User: How can a helical binder grip a surface where small nonpolar side chains lie among charged ones? The site is on an arsenate reductase from Actinomycetes.

Target: MTSWTPDACTLPTAEQPLRVAEFDALFADAVQRVERPGDGRLRLVLDGAAEERARELAERETRCCSFFTFAFTSAREGEDTVVMEVTVPDEHAAVVEAMADRAEAVRSTS

Starting minibinder: NEEDEELTPEERREVRRFIRILERLLRRYERSARRLGVPGALRDIREMRRLLRLLRRARTRRAKRELIERIAFLYDRIIRRLEYYRRKAEEAAQ

Backbone model:
Amino acid sequence: MTSWTPDACTLPTAEQPLRVAEFDALFADAVQRVERPGDGRLRLVLDGAAEERARELAERETRCCSFFTFAFTSAREGEDTVVMEVTVPDEHAAVVEAMADRAEAVRSTS
Amino acid sequence: NEEDEELTPEERREVRRFIRILERLLRRYERSARRLGVPGALRDIREMRRLLRLLRRARTRRAKRELIERIAFLYDRIIRRLEYYRRKAEEAAQ
């Protein structure tokens, strides 16, 4: 399975596909838009109903891959959406690019 | 060795969760594959469902790892093929 998780993550190799599947399920269920600001940042515009689920998944990922920073902000007034911003240090910029590619691929197959 | 050990209750719960997630995703992908007429995707989905049934019965860490590796390979092929044909269909509609 093509994985966006780098060698620096502490997840055992056998558990990486499970984590990728969890993120793919979130992407398929909730991602409305993928935005790429650059500079090791990725913004996922999610259905607002998915916020709690997304926060729980982000917490678990941070425990295993501490170089991720997840931030959640409300989208524009009148939209039931939440923006999940994923940030990594420059040396891991390829990780968020791979994550963005996967989020776009999986959301588009819906 | 450790790979021949039986799965713990926690590991079994994780496997069941993984199976539930993938079964739901495959239902979505199956609908998309039918709508787009994607060659080979339905066959890969059927094979992946077969592997998920075997994974449910896996007793050892070795069996789990080997099945997950095969599942991961088919999964990646399915989503890449669906993306390709979706793009092709969008281009043809211009």
């Amino acid at each position: 399975m093509t994985s966006w998780t780098p060698d620096a993550c502490t997840l055992p190799t056998a558990e990486q596909p499970l984590r990728v599947a969890e993120f793919d399920a979130l992407f398929a269920d909730a991602v409305q838009r993928v935005e790429r600001p650059g500079d090791g940042r990725l913004r996922l515009v999610l259905d607002g109903a998915a916020e709690e689920r997304a926060r729980e998944l982000a917490e678990r990922e941070t425990r295993c891959c501490s170089f991720f920073t997840f931030a959640f902000t409300s989208a524009r007034e009148g939209e039931d959406t939440v923006v999940m911003e994923v940030t990594v240090p420059d040396e891991h910029a390829a990780v968020v690019e791979a994550m963005a590619d996967r989020a776009e691929a999986v959301r588009s197959t819906s | 060795n450790e790979e021949d050990e039986e799965l713990t209750p926690e590991e079994r719960r994780e496997v069941r969760r993984f199976i539930r997630i993938l079964e739901r995703l495959l239902r979505r992908y199956e609908r998309s594959a039918r709508r787009l007429g994607v060659p080979g995707a339905l066959r890969d989905i059927r094979e992946m469902r077969r592997l998920l049934r075997l994974l449910r019965r896996a007793r050892t860490r070795r069996a789990k790892r080997e099945l997950i590796e095969r599942i991961a390979f088919l999964y990646d092929r399915i989503i890449r093929r669906l993306e390709y044909y979706r793009r092709k269909a969008e281009e043809a509609a211009q």

Reply: It has to cover nonpolar patches while leaving nearby charges with partners or water. Here the binder's first and third helices face a mostly helical surface that includes target P17, L18, A21 and A25, the acids E22, D24 and D29, and the C-terminal stretch. Every structure and outcome discussed here comes from computation, with no affinity measured.

User: What does L25Y/Y29E/F73M do to the binder?

Reply: Predicted binding is much weaker, and the mutant cannot be placed reliably. Originally, binder L25 lies against target D24 and A25, Y29 against target T109, and F73 grazes target M1. Tyrosine may crowd position 25, but the three effects cannot be separated. The starting sequence remains the working design.

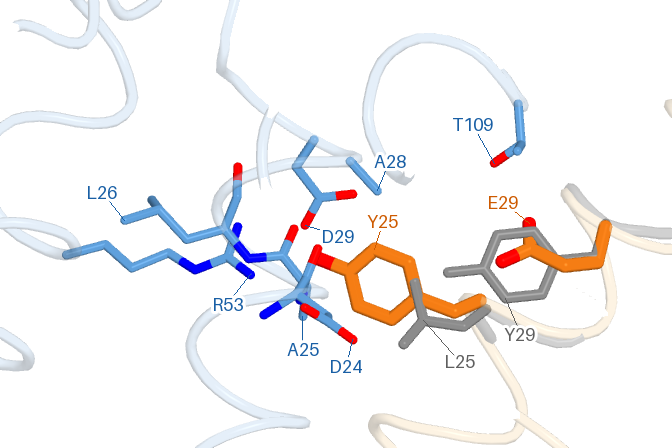
L25Y and Y29E, laid onto the earlier pose near target D24, A25 and T109, with old side chains gray, new ones orange and target residues blue. Throughout, dashed lines are the polar contacts of just the one model drawn; a bond that most other predictions lack is treated as absent in the text.

User: And L25V/R28Y/R86V?

Reply: It is strongly disfavored by the calculation. Binder V25 keeps target A25 but loses D24, and V86 only brushes target S108. Binder Y28 hydrogen-bonds to target D29, but gives up arginine's salt bridge there and its hydrogen bonds to S110 and the A28 backbone. Shorter reach and lost charge pairing may both contribute.

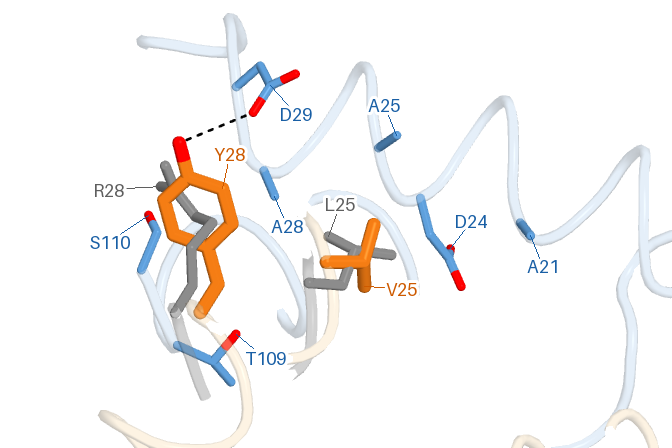
R28Y and L25V beside target D24, A25, A28, D29 and S110.

User: What about I79Y alone?

Reply: Predicted binding is about the same, so the working design stays. Tyrosine rests against target R102 and V106, which isoleucine hardly reaches. However, binder F18 and I21 lose contact with target A21, so gains and losses may cancel.

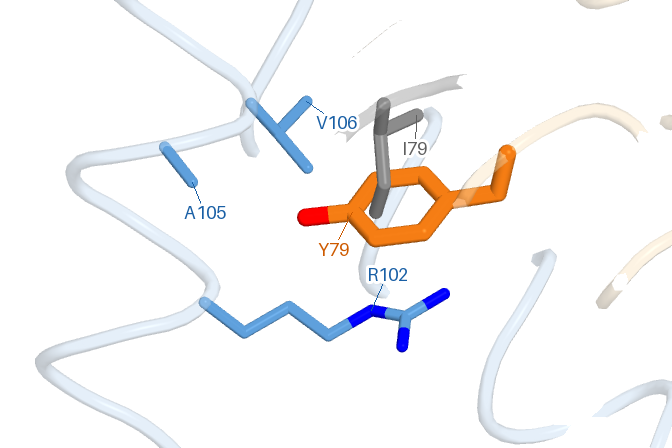
I79Y with target R102, A105 and V106.

User: How does I21H/R28I/R35W fare?

Reply: It is far inferior by the score, with no dependable placement. Histidine puts a polar ring where binder I21 meets target A21 and E22. Isoleucine at 28 cannot make arginine's salt bridge or side-chain hydrogen bonds, and tryptophan adds bulk where binder R35 skims target T109 and S110. Any of these could be responsible.

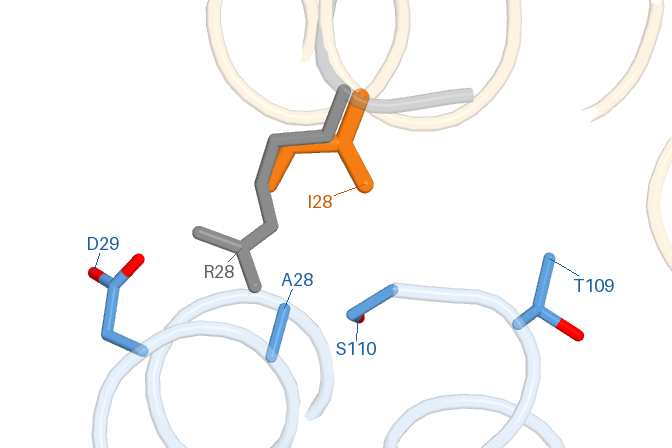
R28I near target A28, D29, T109 and S110.

User: What happens with L25N/S32E/A72Y?

Reply: This mutant is predicted to bind much worse, and its position on the target is uncertain. Asparagine makes the contact with target A25 polar, glutamate brings charge near target T109, and tyrosine replaces a small alanine against target M1. Poor polarity matching and crowding are both plausible.

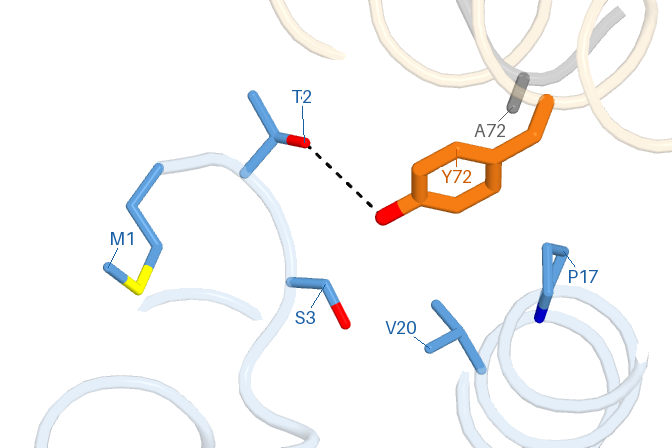
A72Y near target M1, T2 and P17.

User: And Y29F/I68G/F73Y?

Reply: The calculation disfavors it. Binder F29 still meets target T109, but G68 loses isoleucine's contact with target P17, and Y73 makes no lasting contact. Glycine also tends to destabilize helices, which makes I68G a suspect, though it is not isolated.

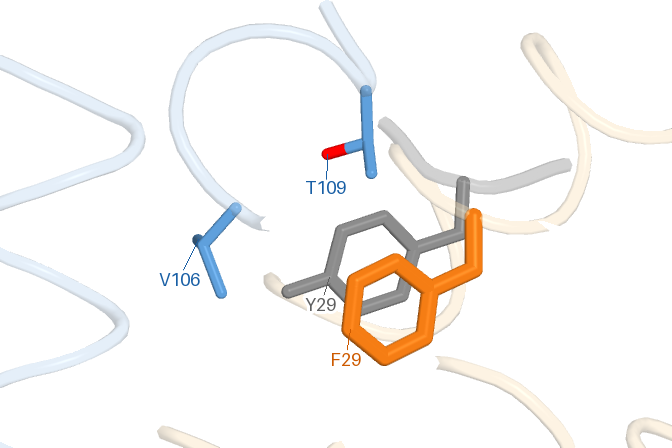
Y29F with target V106 and T109.

User: What does L25Y/S32H/R86N give?

Reply: Much weaker predicted binding, without a trustworthy bound structure. Tyrosine again replaces the leucine over target D24 and A25. Histidine adds bulk near target T109, and asparagine shortens the side chain that reaches target S108.

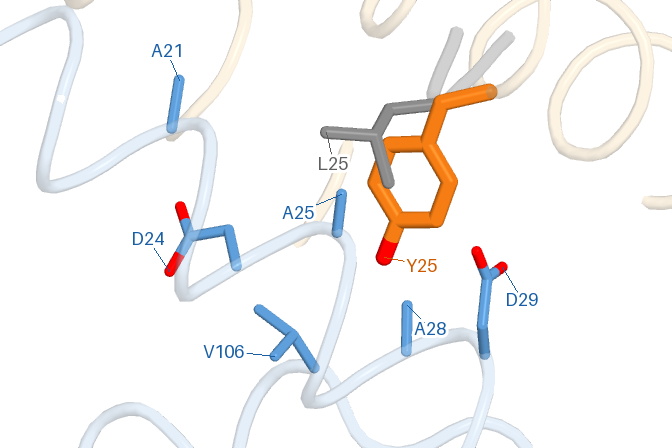
L25Y among target A21, D24, A25 and D29.

User: How about L25E/F73L/E83I?

Reply: It is far inferior by the score, and the binder shifts. Binder E25 still touches target A25 but sits near target D29, where like charges probably repel. Binder L73 loses the faint contact with target M1, while I83 stays against target A105. Every replacement of L25 so far comes in a strongly disfavored mutant, though never alone.

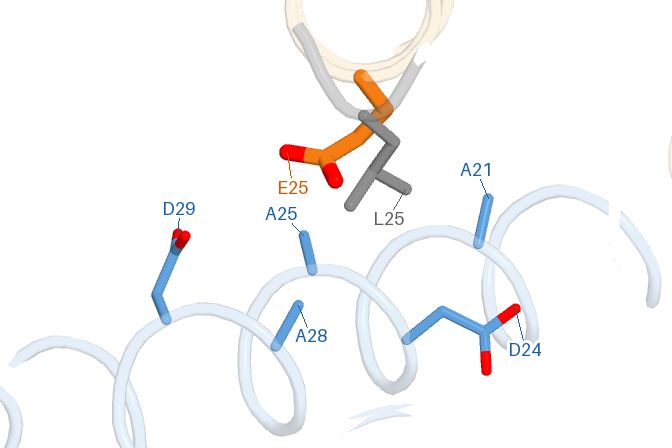
L25E near target D24, A25 and D29.

User: What does I21F do by itself?

Reply: Predicted binding is much weaker, and no reliable pose emerges. Binder I21 fits against target A21 and E22. Phenylalanine is also nonpolar, so the likely problem is size or shape: a rigid ring may not fit where the helices approach closely. That would also fit the mutant containing I21H.

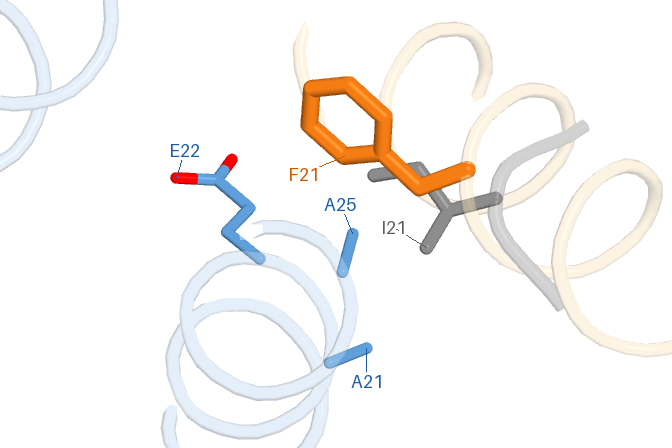
I21F facing target A21, E22 and A25.

User: And F18M/D76M/E83I?

Reply: The score is essentially unchanged, although the pose moves, and the mutations are not kept. Binder M18 touches target L18 and E22, where phenylalanine covers P17, L18 and A21. Binder M76 exchanges target M1 and the hydrogen bonds to T2 for contact with P17, and I83 retains target A105. New nonpolar contacts may offset the losses.

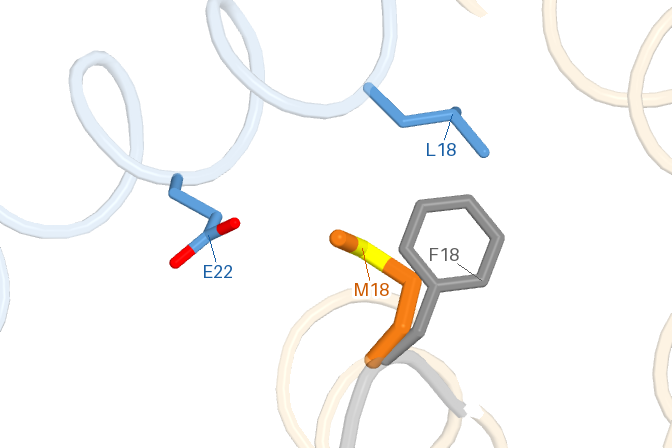
F18M near target L18 and E22, with the old binder laid onto the new pose.

User: What about F73L/D76S/R86A?

Reply: The mutant is predicted to bind far worse. Binder L73 loses its slight touch on target M1, S76 drops the hydrogen bonds to target T2, and A86 scarcely reaches target S108. D76M also loses those bonds without an overall penalty, so the cause may be several contacts thinning with nothing to replace them.

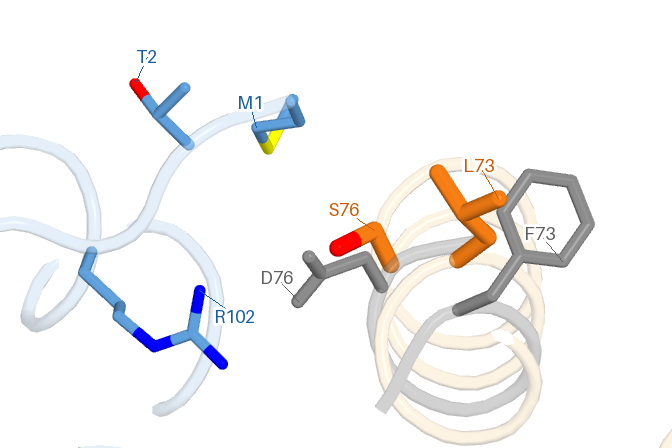
D76S and F73L with target M1, T2 and R102.

User: How does L82A fare?

Reply: The calculation shows no clear preference, so leucine stays. Alanine settles against target S108 and T109, where leucine only grazes T109, and binder Y29 and R35 gain hydrogen bonds to the target's terminal backbone. Meanwhile, binder Y75 loses target M1 and its hydrogen bond to D24, perhaps cancelling the benefit.

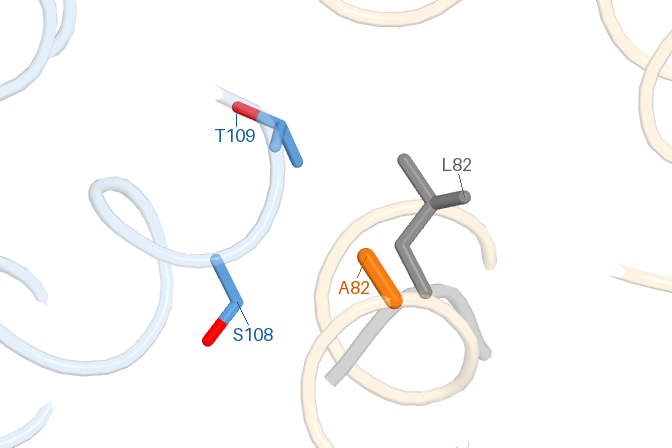
L82A beside target S108 and T109.

User: And S32A?

Reply: Predicted binding is stronger, and this becomes the working design. Alanine sits against target T109, which serine hardly contacts. Binder R28 loses its salt bridge to target D29 but gains hydrogen bonds to T109 and the R107 backbone. A small, helix-favoring nonpolar residue may let the target's tail nestle closer, which the larger glutamate and histidine might prevent.

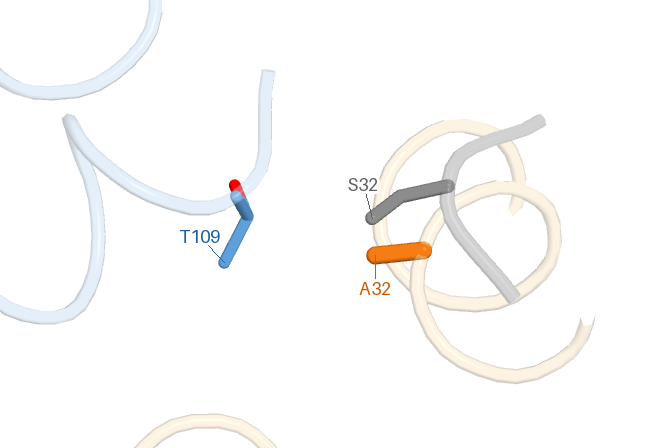
S32A beside target T109.

User: What does adding F18Y/A63E/E83D do?

Reply: The mutant is superior by the score, and all three join S32A in the working design. Binder Y18 keeps the ring contacts with target P17, L18 and A21, D83 still meets target A105, and E63 makes no persistent contact. Binder L25 and I79 gain contact with target A25 and V106, respectively, while D76 loses a hydrogen bond to target T2. These small changes do not clearly explain the gain, and no single mutation can be credited.

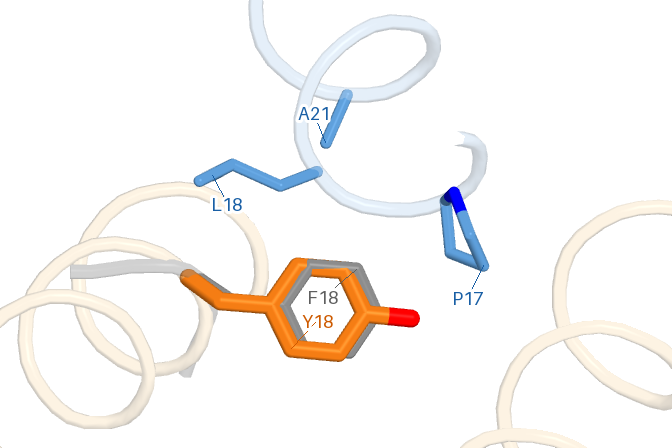
F18Y against target P17, L18 and A21.

User: What about E14F/E23T/K88L on that design?

Reply: It is predicted to bind about equally well and is not adopted. Binder F14 removes a like-charge pairing with target E15 and touches A14 and E15 as well as L18. Binder positions 23 and 88 stay off the interface, and R17 loses its close packing with target E22.

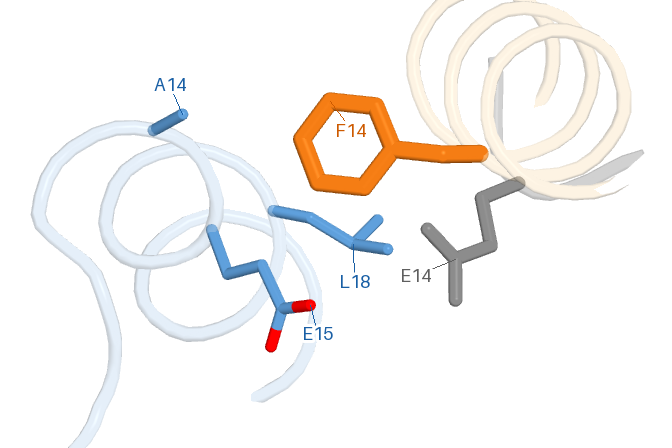
E14F with target A14, E15 and L18.

User: And E14F alone?

Reply: Predicted binding is again about level, so glutamate stays. The ring makes the same contacts, and binder R17 again loses packing with target E22, which may offset them. The similar result suggests that E23T and K88L together matter little.

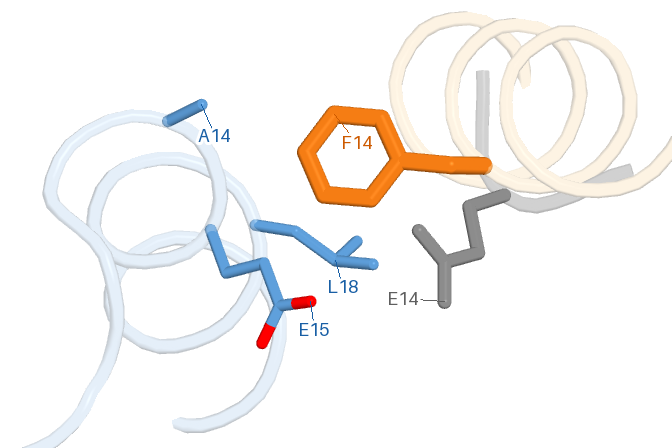
E14F as a single mutation beside target A14, E15 and L18.

User: Which design is best overall, and what does this target want?

Reply: The best carries F18Y/S32A/A63E/E83D. It is predicted to bind much better than the start, with a confidently modelled interface.

Final minibinder: NEEDEELTPEERREVRRYIRILERLLRRYERAARRLGVPGALRDIREMRRLLRLLRRARTRREKRELIERIAFLYDRIIRRLDYYRRKAEEAAQ

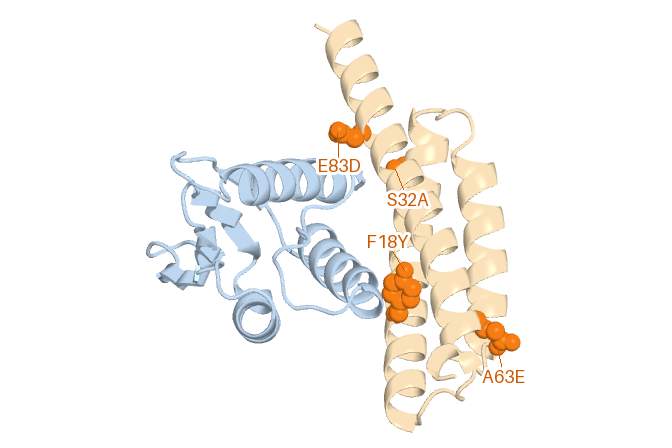
The whole final complex, with the target pale blue, the binder pale orange and side chains that differ from the start as orange spheres.

On the binder's first helix, the predictions favor a ring at 18 over target P17, L18 and A21, though methionine is tolerated in one combination. They favor isoleucine at 21 and leucine at 25 against the alanine-rich target helix, and alanine at 32 against target T109. In the final model, binder R17 and R24 pair with target E22 and D29, while R28 and R35 hydrogen-bond to the target's tail.

On the third helix, binder I68 covers target P17, Y75 hydrogen-bonds to target D24, D76 pairs with target R102, and I79, D83 and R86 line the target's last helix. These roles rest mostly on modelled contacts and combined mutations.

The clearest thing to avoid is a bulky ring at binder position 21. Replacing L25, R28, F73 or R86 also looks risky, although the evidence comes only from combinations. Extra contact at 14, 79 or 82 brings no predicted gain when contacts elsewhere are lost.